Target, alkylmercury lyase from Actinomycetes: MELRVLAVPDCPNLPLLLHRLRRALPEALAGDVVVDTVRNEAQAARLGMHGSPTLLVDGRDPFAPSGDTPTGLASRTYRGADGHAEGAPSVAQLVDAVRSPRGGRTTAPPP

Starting design, a 75-residue minibinder: MLRDAFLELFRSPDGRPWEDYSAPPDEAGYLRAIAKARHMIRRPSTSPERRAVMRDHLRRLRVLLRAFRRREAAA

Backbone model:
Amino acid sequence: MELRVLAVPDCPNLPLLLHRLRRALPEALAGDVVVDTVRNEAQAARLGMHGSPTLLVDGRDPFAPSGDTPTGLASRTYRGADGHAEGAPSVAQLVDAVRSPRGGRTTAPPP
Amino acid sequence: MLRDAFLELFRSPDGRPWEDYSAPPDEAGYLRAIAKARHMIRRPSTSPERRAVMRDHLRRLRVLLRAFRRREAAA
Repeated sequence: MELRVLAVPDCPNLPLLLHRLRRALPEALAGDVVVDTVRNEAQAARLGMHGSPTLLVDGRDPFAPSGDTPTGLASRTYRGADGHAEGAPSVAQLVDAVRSPRGGRTTAPPP
Repeated sequence: MLRDAFLELFRSPDGRPWEDYSAPPDEAGYLRAIAKARHMIRRPSTSPERRAVMRDHLRRLRVLLRAFRRREAAA
């Protein structure tokens, strides 16, 4: 499993995401998280960042909005179970995303 | 050397520790990030979780600023 975090420079929500991700990951996954800085719209499009910060699990965004949301550098919001908008997914959401990526499929089929 | 084990969970794309990824390009960038962190810590609407996170971030920024200043003085 490969975990990647995308964020713009000085993203104020990146520390919150990393803090929650630290709590969601078992220590056995040490060294598996890459944090990549996205500096322009072209990078956001290439890397699949739909707002800062974005988590990718095996190259896919487990919280991706449906359909037509463009990639970009804007601040991203996440909704918790109570419907409150936050700057990062909850610990519970992160645990679920890491344990059951892409609807429970962990082996990538040949595309 | 007893680094926070969770800091070692986060790497830059070239495999270096994450703390190098977030470094502002100059001292003014560090000072702006520090001021923003202090502001968020003081804001009454900031949740206890977010306030604690920003305190840790502020501590890290100060360590990184000291290292940046040493590198600039030695260059």

The site spans a target helix bearing Pro15, Leu16, Leu18 and Arg20, the preceding loop around Pro12, and a strand around Val35. Below, target residues are always called such; all others are the binder's. Every structure and effect on binding described here is computed rather than measured.

## Round 1

Is Y21Q/M40I/R50M predicted to improve on the starting design?

Yes, and it becomes the working design. Met50 trades arginine's hydrogen bond to target Asn13 for packing against target Pro12 and Leu16, which may suit this nonpolar patch. Ile40 still meets target Pro12, while Gln21 gives up tyrosine's contacts with target Asp36 and Thr37.

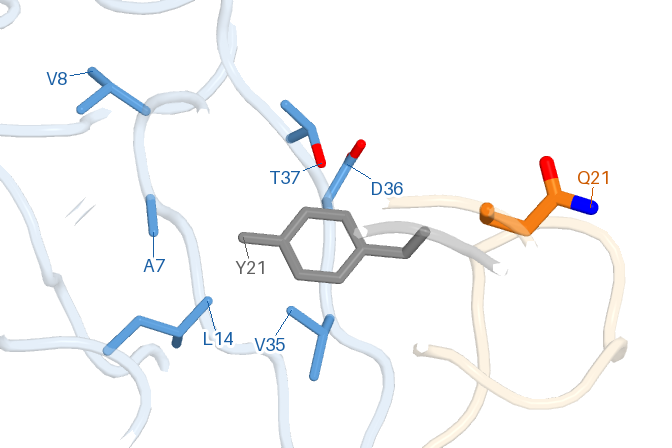
Y21Q near target Asp36 and Thr37, with the old side chain gray, the new orange and target residues blue. Only one of the repeated predictions is pictured each time, with dashes for its possible hydrogen bonds; the text follows the consensus of the predictions, so the two can differ.

## Round 2

Is L9V/R11L/E49W expected to bind less or more avidly than the working design?

Far less avidly. No reliable pose emerges. Leu9 had touched target Arg22 and Ala30, and Arg11 had paired backbones with the target strand. Losing Glu49's salt bridge to target Arg20 may contribute.

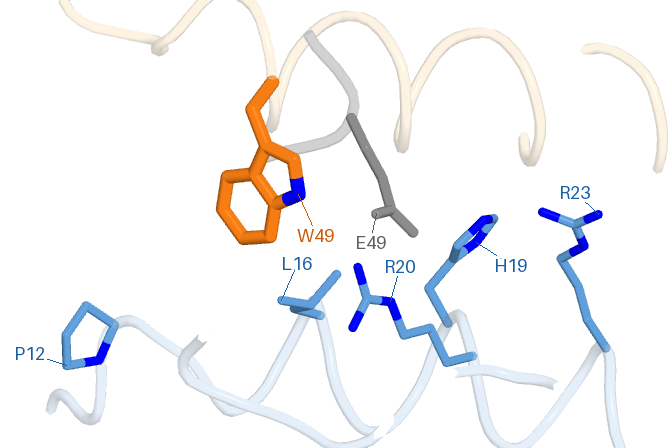
E49W near target Leu16 and Arg20.

## Round 3

Is M50N/V53Y/D56R a predicted upgrade for binding?

No, a large downgrade. The binder cannot be placed with confidence. Met50 and Val53, in helix 3, had both covered target Leu16, which polar asparagine and bulky tyrosine may fit poorly.

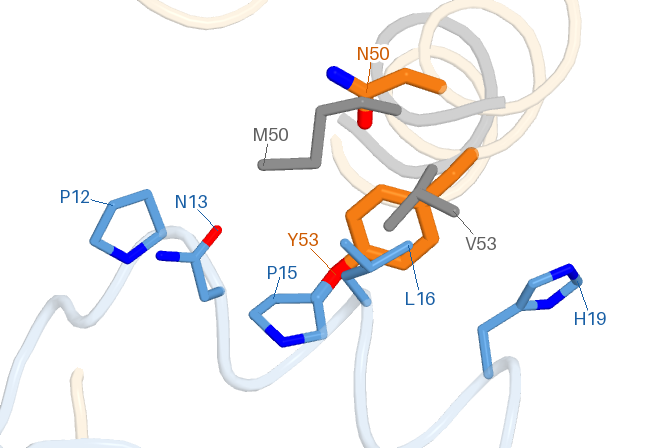
V53Y and M50N near target Pro12, Pro15 and Leu16.

## Round 4

Is F10A/P25E/M54Y predicted to improve on the working design?

No, it is a step backward. Phe10, in a loop, rested against target Leu18, Val33 and Val35; alanine only brushes the valines. That loss plausibly outweighs Tyr54's new hydrogen bond to the backbone of target Pro12.

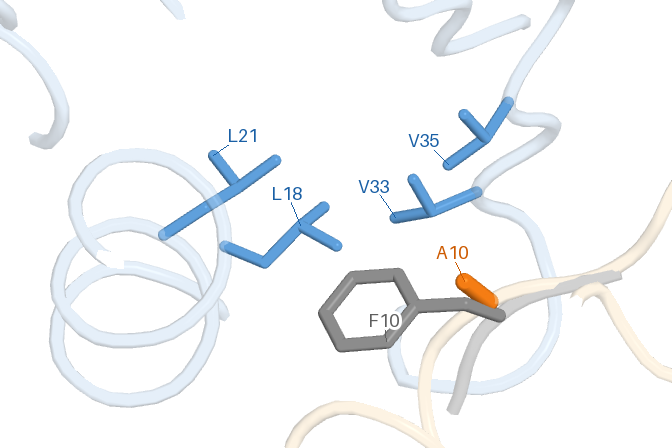
F10A near target Leu18, Val33 and Val35.

## Round 5

Does L9Y/R11E/E49D bind less or more avidly in the model?

Far less avidly. Its placement is uncertain. Aspartate keeps Glu49's charge but may fall short of target Arg20, though either loop mutation could be responsible.

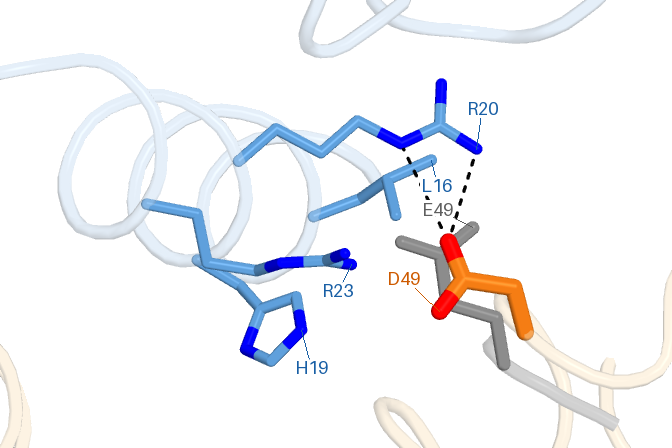
E49D near target Arg20 and Arg23.

## Round 6

Is F6A/E49G/M50Y an upgrade in computed binding?

No, a steep downgrade. There is no dependable pose. Phe6 and Glu49 had both contacted the target helix, and their replacements offer little side chain; glycine may also loosen binder helix 3.

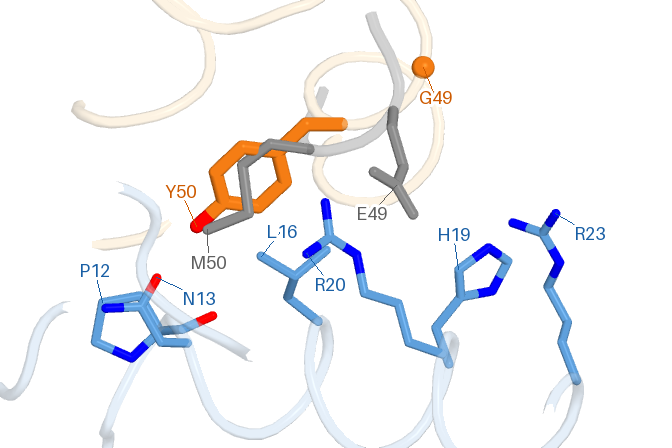
M50Y and E49G, overlaid on the earlier pose, near target Pro12, Leu16 and Arg20.

## Round 7

Is S22M/I40M/M54Y a predicted improvement?

No, a long step backward. Met22 gains contacts with target Val8, Pro9, Leu14 and Thr37. However, Met40 leaves target Pro12, and Tyr54 only skims it, losing methionine's contact with target Pro15. Uncovering these prolines may explain the decline.

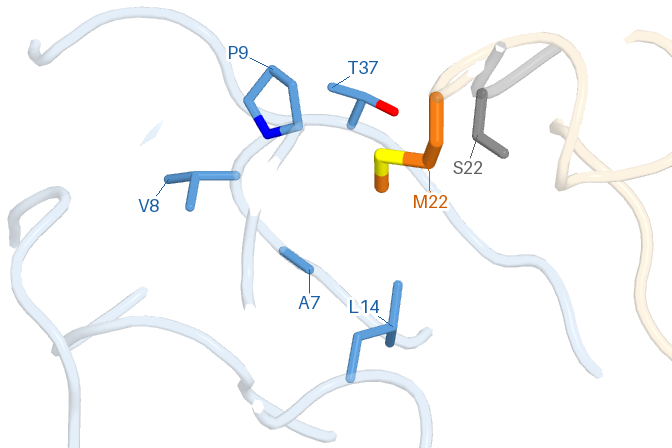
S22M near target Val8, Pro9, Leu14 and Thr37.

## Round 8

Is R11G/W18Y/M54Y expected to bind less or more avidly?

Much less avidly. No trustworthy arrangement appears. Trp18, in helix 1, had spanned target Leu14, Leu18 and Val35. Tyrosine may cover them less fully, while Gly11 may slacken the strand pairing.

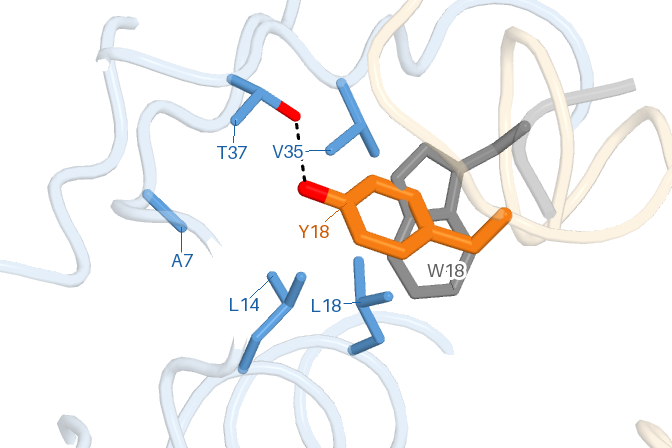
W18Y near target Leu14, Leu18 and Val35.

## Round 9

Is E8S/D20E/Y30F a predicted upgrade?

Yes, and it becomes the working design. Glu8 had only grazed target Gly31, and none of the new residues steadily touches the target. Lys36 gains a salt bridge to target Asp10 and Phe10 reaches target Arg22, so the benefit may be indirect.

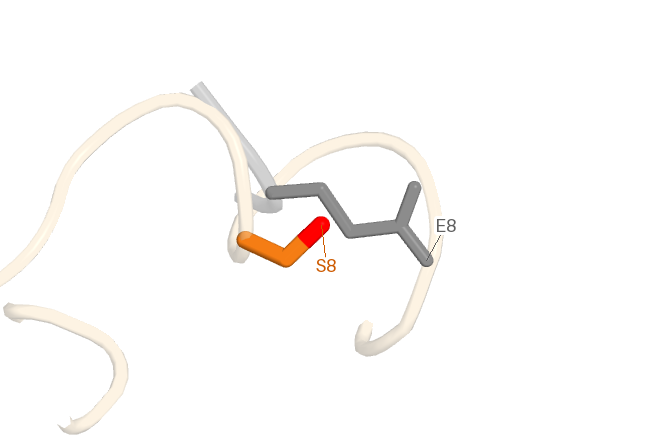
E8S, with no target residue close enough to draw.

## Round 10

Is L9E/E49Q/V53L predicted to improve on the working design?

No, it is a step backward. Glu9 replaces leucine's packing with a salt bridge to target Arg22, but Gln49 loses the bridge to target Arg20, hydrogen-bonding to target His19 instead. Leu53 keeps valine's partners, while His57 loses target Pro15. The losses apparently outweigh the gains.

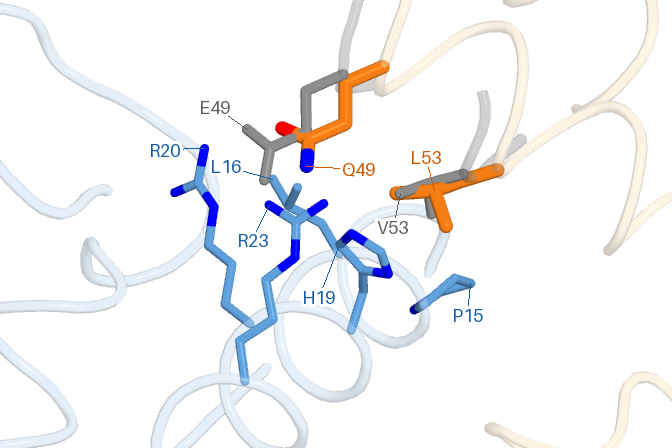
E49Q and V53L near target Pro15, His19 and Arg20.

## Round 11

Does F6Y/K36R/E49P bind less or more avidly in the model?

Far less avidly. The pose is unresolved. Proline removes Glu49's charge and may distort helix 3, while arginine may not reproduce Lys36's fit against target Asp10 and Pro12.

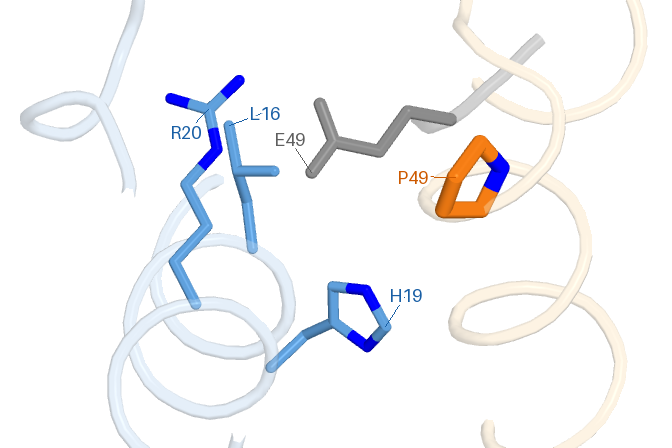
E49P near target Leu16, His19 and Arg20.

## Round 12

Is F10G/R11F/M54Y an upgrade in computed binding?

No, a large downgrade. The binder shifts: Gly10 loses phenylalanine's packing, and Phe11 leans on target Arg22 instead of pairing backbones with target Val35. The loop seems to have lost its anchor.

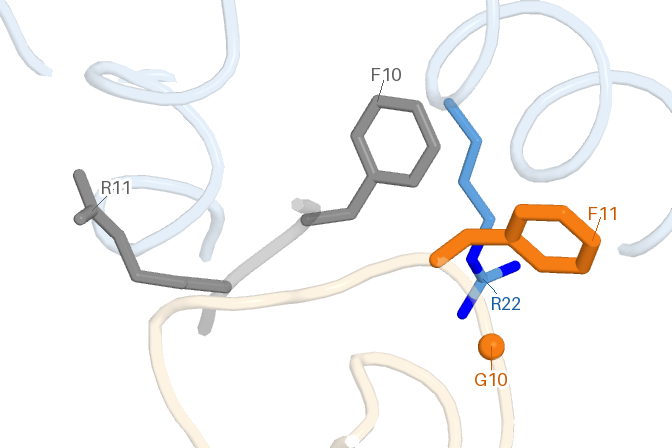
F10G and R11F near target Arg22, with the old binder overlaid on the new pose.

## Round 13

Is R32Y/E49R/V53K a predicted improvement?

No, a major step backward. No convincing pose is found. Arg49 puts positive charge where glutamate paired with target Arg20, and Lys53 puts it where valine covered target Pro15 and Leu16. Repulsion and charge burial are plausible costs.

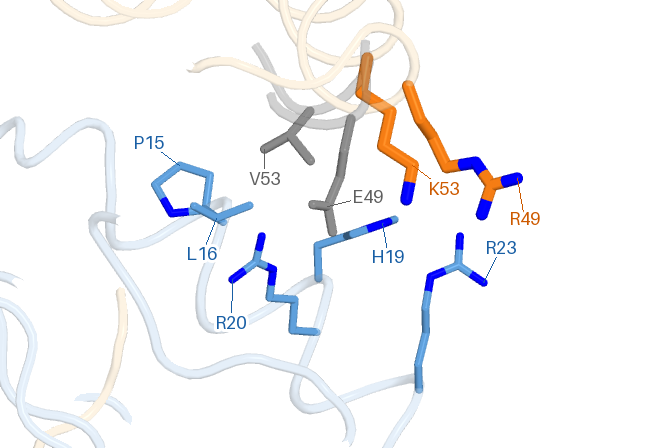
E49R and V53K, overlaid on the earlier pose, near target Leu16 and Arg20.

## Round 14

Is F10L/R32Y/E49Q expected to bind less or more avidly?

Much less avidly. The new contacts cannot be reliably assigned. Leucine may underfill Phe10's place among target Leu18, Arg22 and Val33, and glutamine cannot form Glu49's salt bridge.

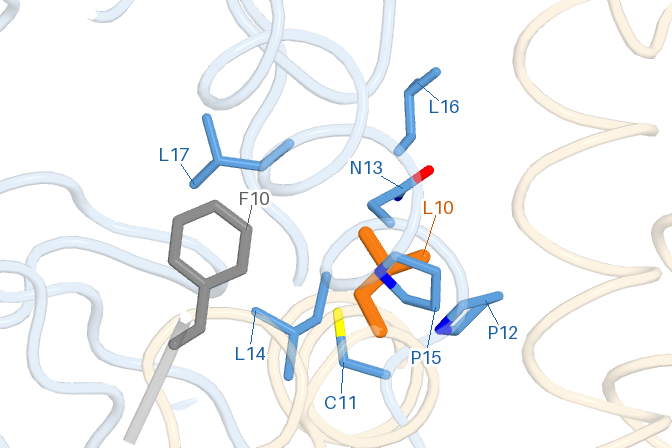
F10L, overlaid on the earlier pose, with target Pro12, Leu14 and Pro15.

## Round 15

Is E19Y/S22M/A67R a predicted upgrade?

Yes, a large one, and it becomes the working design. Ser22 scarcely reached target Thr37, whereas Met22 nestles against target Ala7, Leu14 and Thr37. Tyr19 and Arg67 make no lasting target contact, so methionine's nonpolar reach is the likeliest cause, though unproven. S22M also appears in round 7, where its companions may have masked a benefit.

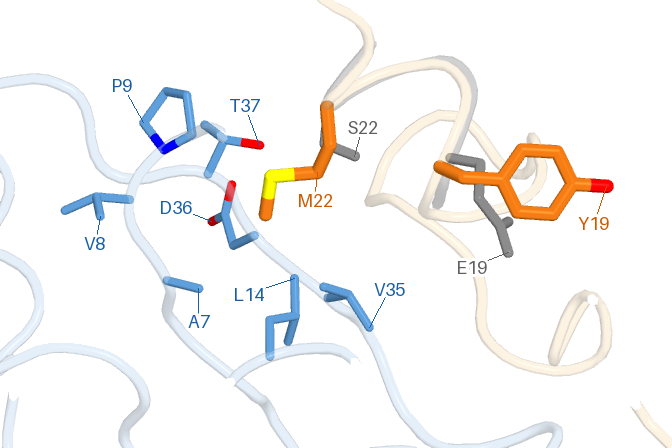
S22M and E19Y with target Ala7, Leu14 and Thr37.

## Round 16

Is L7M/Q21Y/I40L predicted to improve on the working design?

No, it is a step backward. Leu7 touched target Leu18, His19 and Arg22; methionine keeps only the first. Tyr21 exchanges a backbone hydrogen bond with target Arg39 for a hydrogen bond to target Asp36, and Leu40 still meets target Pro12. Thinner loop packing may be the cost.

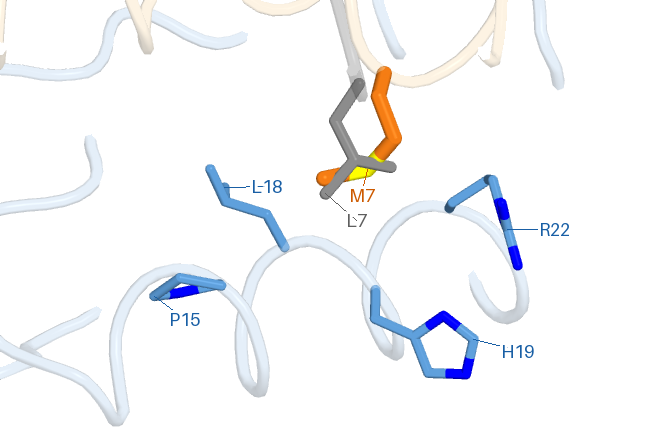
L7M near target Leu18, His19 and Arg22.

## The final design

The best design comes from round 15 and is predicted to bind far better than the start. It carries Y21Q, M40I, R50M, E8S, D20E, Y30F, E19Y, S22M and A67R.

Its sequence: MLRDAFLSLFRSPDGRPWYEQMAPPDEAGFLRAIAKARHIIRRPSTSPEMRAVMRDHLRRLRVLLRRFRRREAAA

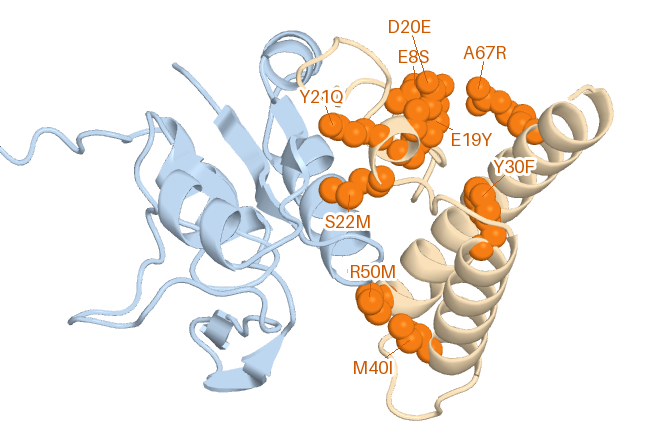
The final complex, with the target pale blue, the binder pale orange and side chains that differ from the start as orange spheres.

## What the target wants

Because mutations come in threes, preferences at single positions are inferences. The predictions favor broad nonpolar coverage: large aromatics at Phe10 and Trp18 around target Leu18, Leu7 on the target helix, and Met22 reaching target Leu14. Ile40, Met50, Val53 and Met54 supply nonpolar, nonaromatic side chains for target Pro12, Pro15 and Leu16.

They also favor keeping the polar links: Arg11's backbone with target Val35, positive Lys36 with target Asp10, and negative Glu49 with target Arg20 and Arg23. They argue against shrinking Phe10 or Trp18, replacing Arg11 or Glu49, enlarging Val53, or putting tyrosine at position 54, since every variant that does so is predicted to bind worse.